# Editing a nanobody against YoeB

The target is the mRNA interferase YoeB from the Parcubacteria group: MRIFFTSRFERSFKGLVSQLQQLARMKIDLFRESPFHPTLHTHKLSNSELWAFSVDNKNRVIFRFQKDGEALLINIGDHSIYRKIA

The starting nanobody, numbered sequentially along its chain, is: EVQLVESGGGLVQPGGSLRLSCAASGVTSSTNIMGWFRQAPGKGREFVATHDTTGDYGRTNYADSVKGRFTISRDNAGNSVYLQMNSLRAEDTAVYYCLFVGGSRDLSPNGSSYWGQGTQVTVSS

The two are predicted to dock like this:
């Protein structure tokens, strides 16, 4: 599956500590190969076309599926990013 | 560049056991995910088991269809992963592929994941 990143995602990613950046890259690579792998806890957000998967216990990626089987990653961070998409 | 060599596939009777091995070379990071996917004839590739080194003790995950029968493990060096397959059923017949996911240094549409060439497992009377 091909993955694209928004400017918002890239800014938020750059703000993460190095160790979390490395973990996020690895989880994104797993998501590319197996988007519903159990460790990702991938789920659709209520009242939205947006989805989320877990990087760790505290950090999530917000994304959407595209028409041609691609994914657009919109934001990354702790649970506060859910408020920013409403 | 990561290279993966799978071995241990074969023909076995229902209820039998096999142990798959996957050796990774060219690994530059101790933080990675390795595991097994399988593809039966006429079906899509499905997740079987993964071993994730991002925690203190490593984290394992299994597909529901193999829980309790399959065990994933990794050697002390972390460059080889094993799948112990017990109580094999006809439904386990597939080509088993090793996956390696190591974080790339940059965000990329294509990422940094590697697949082995696969090893055939056939469960038949």

All structures and binding effects here are computed, not measured, and reflect how a structure prediction model judges the interface.

## 1. G103→L/S108→E

In the binder's CDR3, G103 grazes target M26 and D29, while the backbone of S108 hydrogen-bonds to target R32. What happens with G103→L/S108→E?

Predicted binding is greatly reduced, and the starting design remains the baseline. The model cannot place the mutant reliably, so contacts cannot tell us whether the added bulk or the new charge matters.

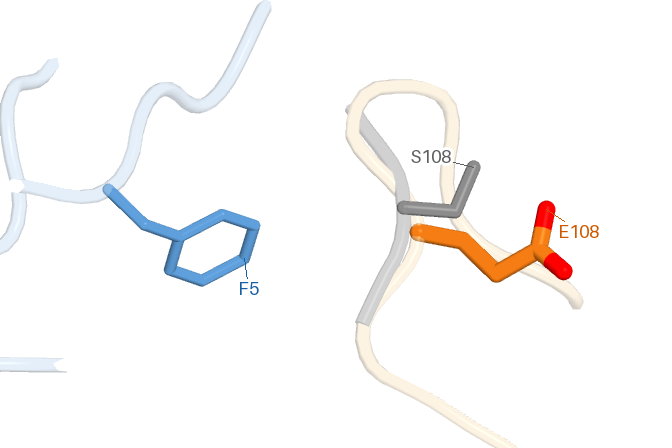
S108→E near target F5, with old side chains gray, new ones orange and target residues blue. Dashes in these pictures mark polar contacts in a single prediction; the text goes by what most predictions agree on, which may be fewer bonds.

## 2. G103→L/L107→P

Binder L107, also in CDR3, rests against the target's F5, F9 and F13. How does G103→L/L107→P fare?

It is a much poorer predicted binder, with no dependable pose. Proline may cover that aromatic patch less well and constrain the loop, although G103→L could also be responsible.

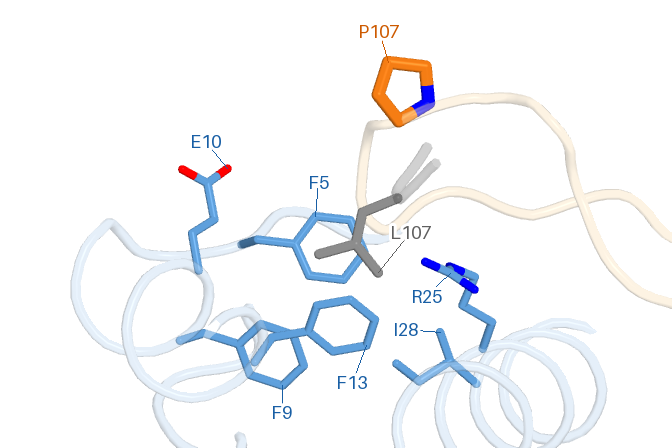
L107→P beside target F5, F9 and F13.

## 3. L99→E/P109→Q

In CDR3, L99 lies against target E33, and the P109 backbone hydrogen-bonds to target R32. What should we expect from L99→E/P109→Q?

The pair is predicted to impair binding severely, leaving the placement uncertain. A glutamate might repel E33, and losing proline might loosen the loop, but neither edit is tested alone.

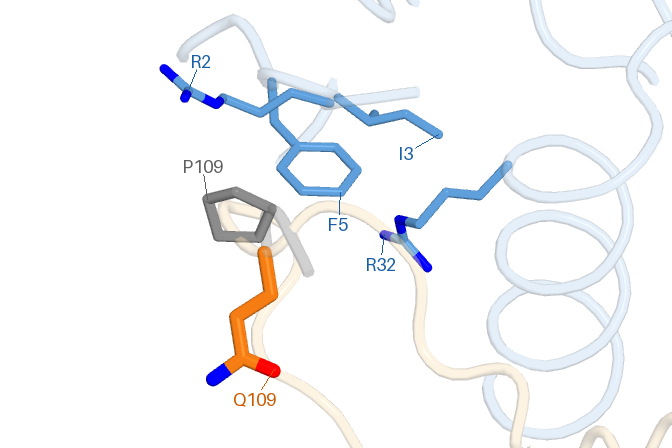
P109→Q with target R2, I3, F5 and R32.

## 4. S29→G/G102→Y

Binder S29 in CDR1 brushes target Q22, and G102 in CDR3 has no consistent partner. What does S29→G/G102→Y do?

It is predicted to be strongly deleterious, and no convincing complex emerges. Either edit could disturb a loop, since one adds backbone freedom and the other removes it.

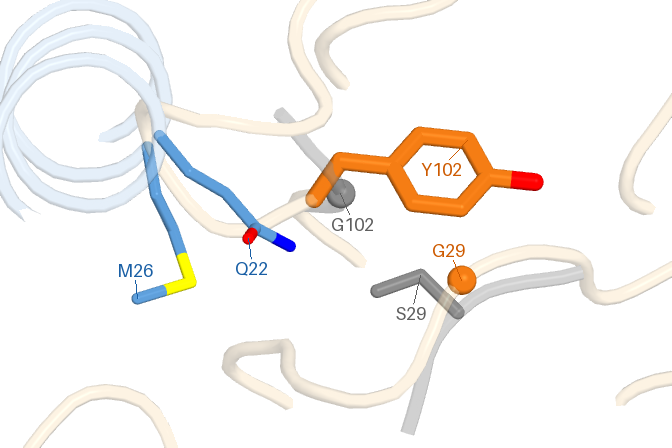
S29→G/G102→Y with target Q22 and M26.

## 5. G111→R

G111 in CDR3 lies lightly against the target's acidic D29 and basic R32. How does G111→R play out there?

Predicted binding is sharply reduced. The arginine only skims D29. Binder S112 gains a hydrogen bond to D29, but S108 and P109 lose their backbone bonds to R32, and L99 leaves target E33. The long, positive side chain probably unsettles the loop around R32.

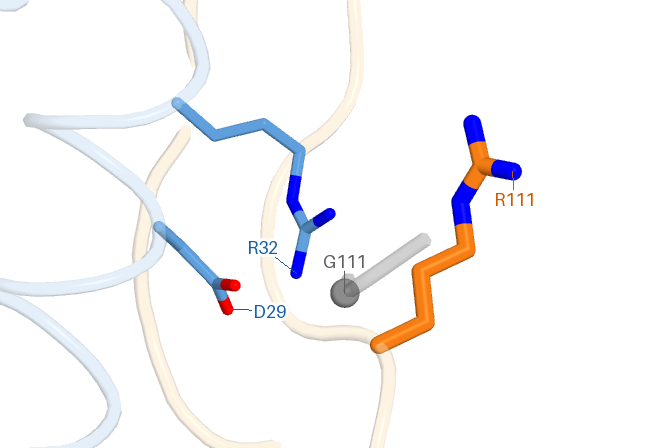
G111→R beside target D29 and R32.

## 6. N32→T/L107→Y

Binder N32 in CDR1 just reaches target M26, while L107 sits on the target's phenylalanine patch. What follows from N32→T/L107→Y?

This mutant is a far poorer predicted binder and has no trustworthy pose. Like proline, tyrosine may fit the patch less well than leucine, but again a second edit clouds the inference.

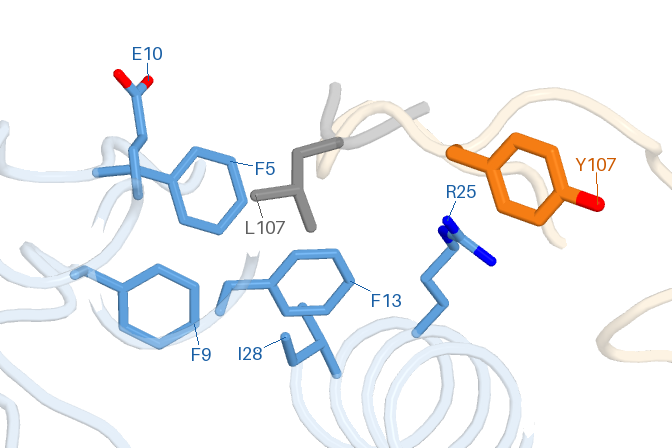
L107→Y beside target F5, F9 and F13.

## 7. N32→F/G103→S

Binder N32 and G103 both graze target M26, and G103 also brushes target D29. Where does N32→F/G103→S leave us?

Predicted binding is reduced. The binder's F32 makes only glancing contact with M26, and S103 has no lasting partner. The larger side chains seem to add nothing, though these weak contacts do little to explain the decline.

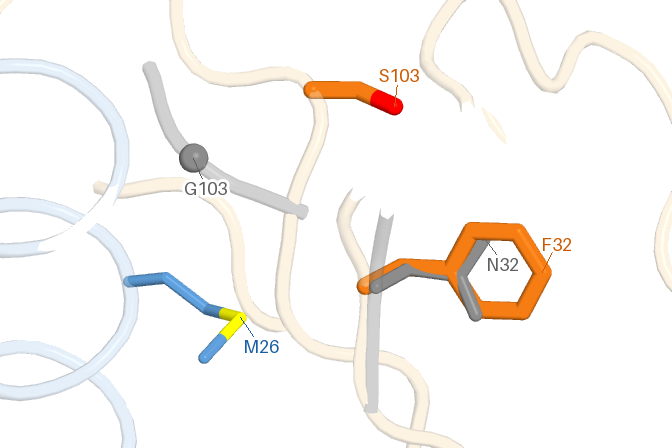
N32→F/G103→S around target M26.

## 8. G103→W/S108→Q

Consider again binder G103, at the edge of target M26 and D29, and S108, whose backbone bonds to target R32. What about G103→W/S108→Q?

These edits are predicted to impair binding heavily, and the pose becomes unreliable. Leucine, serine and tryptophan at 103 have all appeared in poorer mutants. The loop may need glycine here, although each came with another edit.

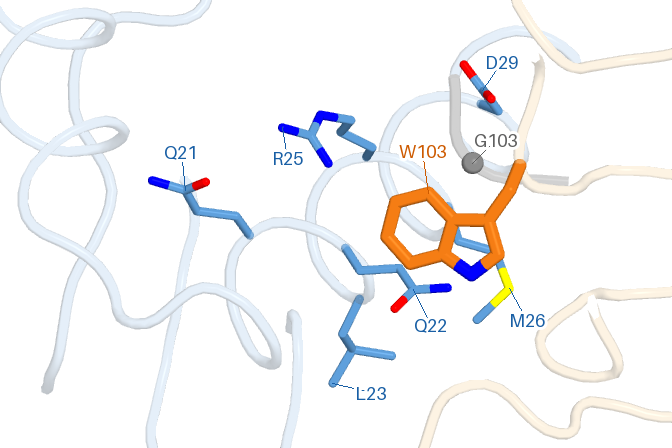
G103→W among target Q22, R25, M26 and D29.

## 9. S29→N/G111→Q

Binder S29 has slight contact with target Q22, as G111 does with target D29 and R32. How does S29→N/G111→Q compare with the baseline?

It is a poorer predicted binder. The binder's N29 finds no regular partner, and Q111 merely brushes target D29, R32 and E33. As with arginine at 111, L99 leaves E33 and P109 loses its bond to R32. That repetition suggests even a neutral side chain disturbs the loop, though S29→N may contribute.

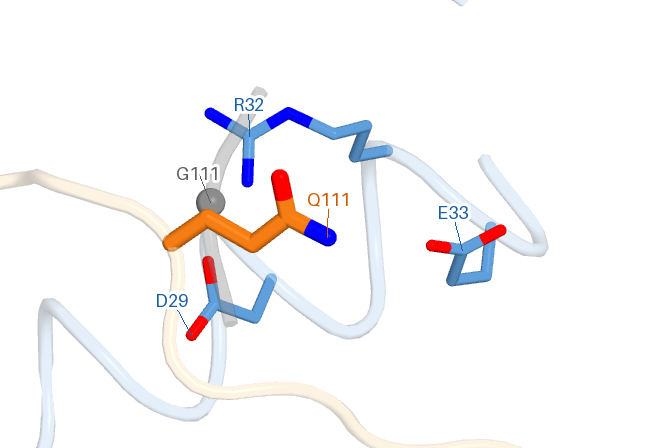
G111→Q beside target D29, R32 and E33.

## 10. T50→Y/R59→K

In CDR2, T50 both hydrogen-bonds to and nestles against target H37, while R59 skims target T39. What is the effect of T50→Y/R59→K?

Predicted binding is much reduced, with no clear placement. Lysine preserves the charge at 59, so the likelier cause is tyrosine's bulk beside H37, but the pair cannot be separated.

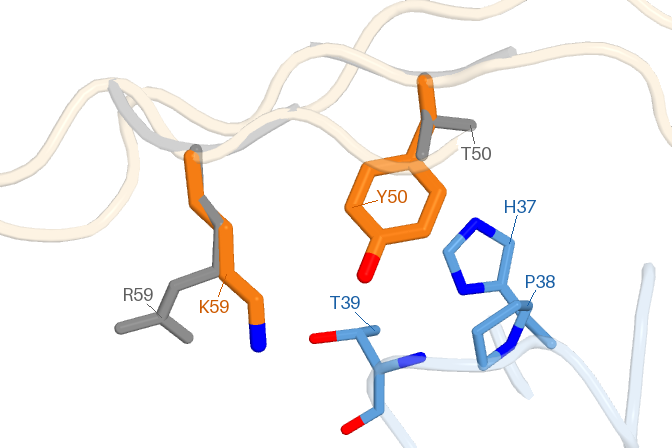
T50→Y/R59→K with target H37, P38 and T39.

## 11. N110→R/S113→N

In CDR3, N110 grazes target R32, and S113 lies against target E33 and hydrogen-bonds to it. What do you expect of N110→R/S113→N?

Predicted binding is improved, and this mutant becomes the baseline. N113 keeps the bond to E33, lies against target D29 and bonds to its backbone. R110 packs against target R2 despite their like charges. Binder F37 gains contact with E33 and P109 with target F4, while W115 loses its hydrogen bond to E33. The broader contact plausibly outweighs that loss and any repulsion, but the edits share the credit.

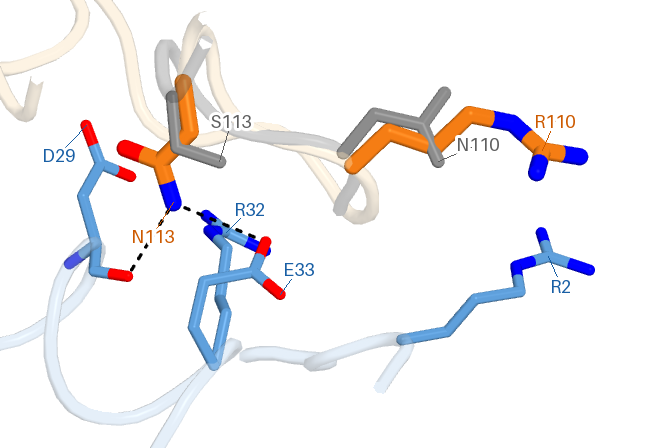
N110→R/S113→N with target R2, D29, R32 and E33.

## 12. I33→L

In this baseline, CDR1 residue I33 touches target M26 and L30 only lightly. How does the isomer swap I33→L turn out?

It is predicted to be highly deleterious, and the model finds no reliable pose. Such light contacts do not explain this. Perhaps isoleucine's branch near the backbone helps support the binder's own loops.

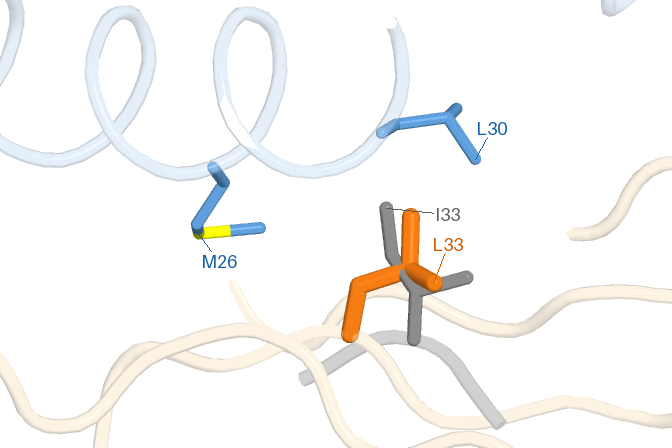
I33→L beside target M26 and L30.

## 13. S104→T/D106→A

CDR3 residue S104 now hydrogen-bonds through its backbone to target R25 and D29, and through its side chain to D29. Nearby D106 brushes R25. What happens with S104→T/D106→A?

The mutant is a better predicted binder and takes over as the baseline. Neither new residue keeps a regular target contact, while the binder's G103 backbone picks up a bond to R25. The contacts alone do not account for the gain. The loop may settle into a more favorable shape, through either edit or both.

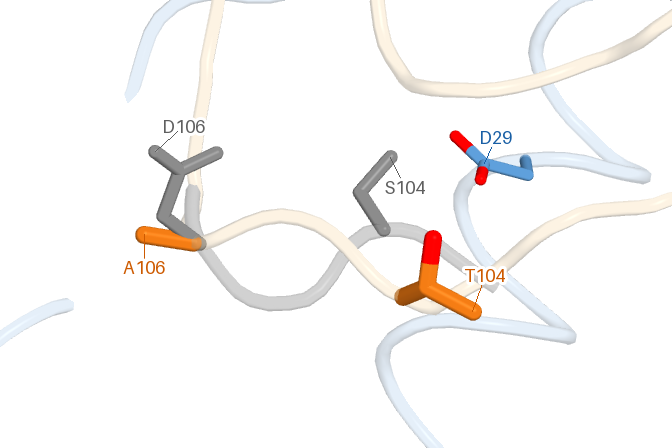
S104→T/D106→A near target D29.

## 14. S108→W

Binder S108 still bonds to target R32 through its backbone. What does S108→W do on its own?

It is predicted to impair binding greatly, leaving no credible pose. Along with the mutants carrying glutamate and glutamine here, this suggests that the position needs a small side chain, even though its bond comes from the backbone.

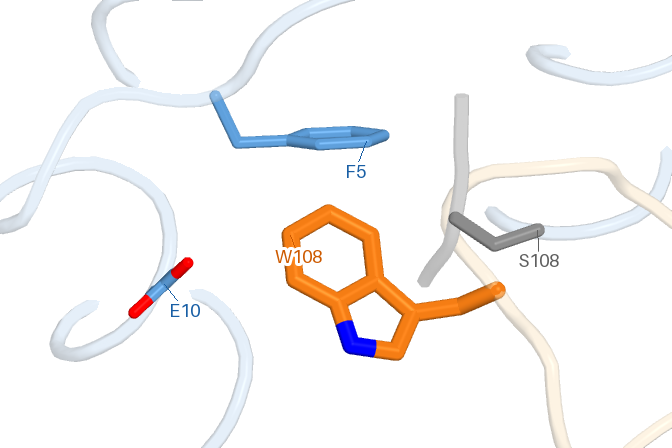
S108→W near target F5 and E10.

## 15. V101→I

V101 in CDR3 sits against the target's helical residues M26 and D29. What difference does the extra carbon of V101→I make?

The edit is predicted to be beneficial and joins the baseline. I101 keeps both partners and also reaches target L30, probably filling out a hydrophobic contact while preserving valine's branching. Binder L107 trades target F9 for R25, the R110 backbone gains a bond to target R32, and L99 moves off target E33.

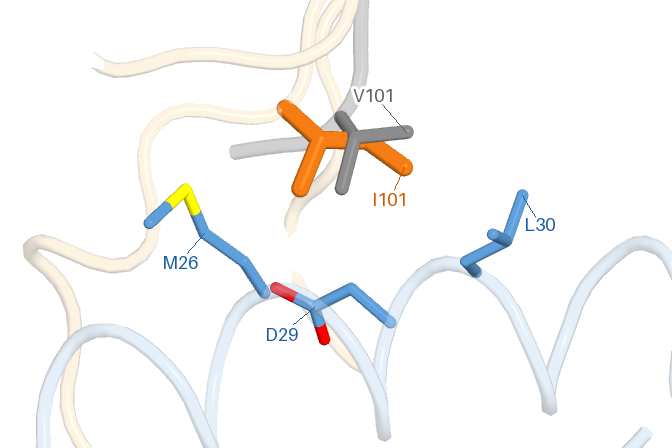
V101→I with target M26, D29 and L30.

## 16. G102→Y

The backbone of binder G102 now hydrogen-bonds to target Q22. How does G102→Y fare without a companion edit?

The result is a much poorer predicted binder. The bond to Q22 survives and the ring adds no contact, so the contacts leave the drop unexplained. Both mutants with this edit fit the idea that CDR3 needs glycine's backbone freedom here.

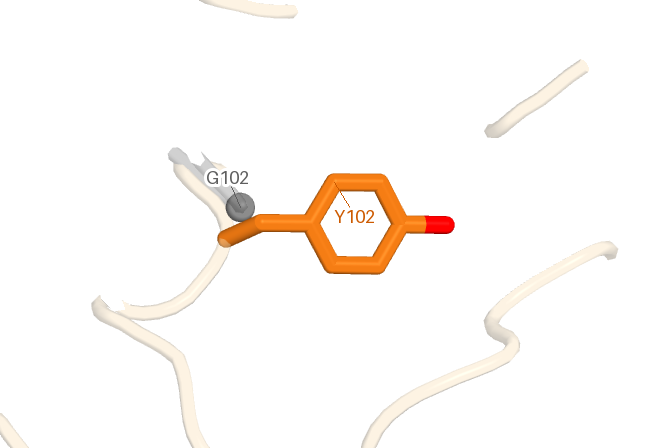
G102→Y in the binder's CDR3.

## 17. I101→V/R110→G

Binder I101 covers target M26, D29 and L30, while R110 rests on target R2 and bonds to target R32 through its backbone. What comes of I101→V/R110→G?

Predicted binding is drastically reduced, and the pose is uncertain. Valine presumably gives up the reach to L30, yet earlier baselines bound with it in the model. Glycine may therefore add to the loss by removing the R2 contact and slackening the loop.

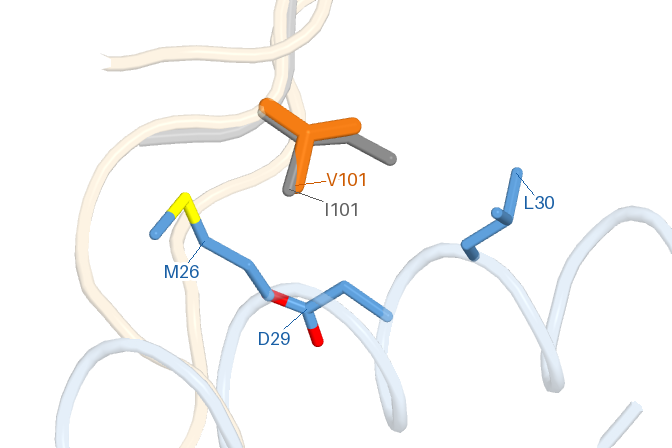
I101→V beside target M26, D29 and L30.

## 18. T31→N/Y57→G

T31 in CDR1 leans on target M26, and Y57 in CDR2 has no persistent partner. What does T31→N/Y57→G change?

Predicted binding is essentially unchanged, and the baseline stays. N31 only grazes target Q22 and M26, and G57 remains out of contact. Both positions appear tolerant, unless the effects cancel.

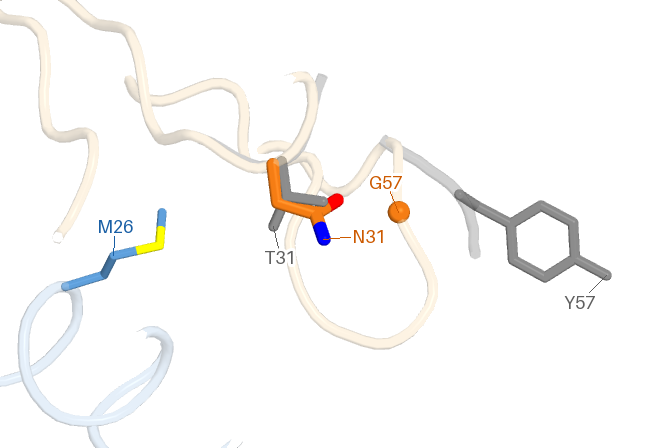
T31→N/Y57→G with target M26.

## 19. G55→S

G55 in CDR2 makes no sustained contact with the target. What would you expect from G55→S?

It is predicted to be about neutral and is not carried forward. Serine also stays clear of the target, and this part of the loop apparently accommodates a small side chain.

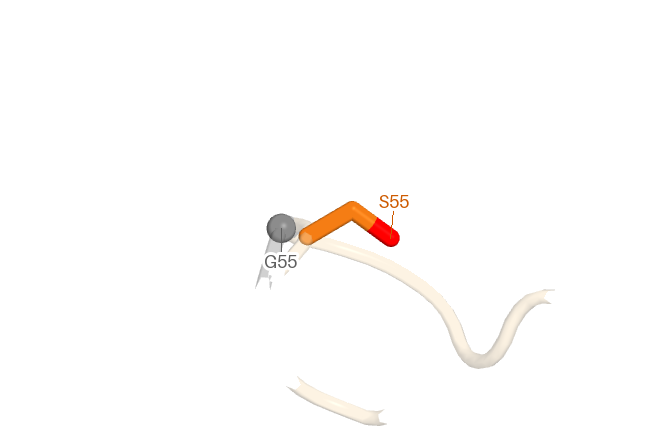
G55→S in the binder's CDR2.

## What does YoeB want from a binder?

The best design is mutant 15, which carries V101→I/S104→T/D106→A/N110→R/S113→N. It has a confidently modelled interface and is a far better predicted binder than the starting nanobody.

Its sequence is: EVQLVESGGGLVQPGGSLRLSCAASGVTSSTNIMGWFRQAPGKGREFVATHDTTGDYGRTNYADSVKGRFTISRDNAGNSVYLQMNSLRAEDTAVYYCLFIGGTRALSPRGSNYWGQGTQVTVSS

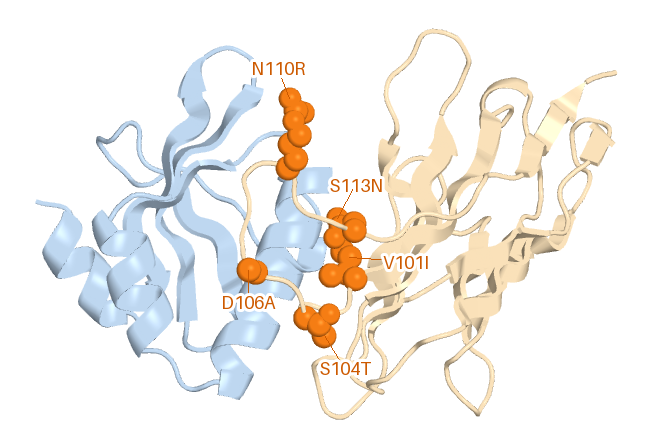
The final complex, with the target pale blue, the binder pale orange and side chains that differ from the start as orange spheres.

The predictions favor a binder whose CDR3 follows the target helix around M26, with hydrophobic side chains on its nonpolar patches. Isoleucine at 101 covers target M26, D29 and L30, and is the only edit predicted to help on its own. Leucine at 107 meets target F5, F13 and R25. Binder T31, I33 and T54 complete the cover of M26, with I33 sensitive even to leucine.

Much of the polar contact comes from the binder's backbone: G102 bonds to target Q22, G103 to R25, P109 to I3, and S108 and R110 to R32. The predictions accordingly favor glycine at 102 and 111 and a small residue at 108. Glycine at 103 and proline at 109 also look worth keeping, though they were changed only in pairs.

The neutral amide of binder N113 suits target D29 and E33, and is favored together with R110, as T104 is with A106. Outside CDR3, the binder's small, polar T50 bonds to target H37. Framework residues F47 and N61 cover target H37 and P38, while F37 and W115 lie against target E33.

Above all, the predictions advise against bulky side chains at the small CDR3 positions, and against assuming that a residue with little target contact is free to change.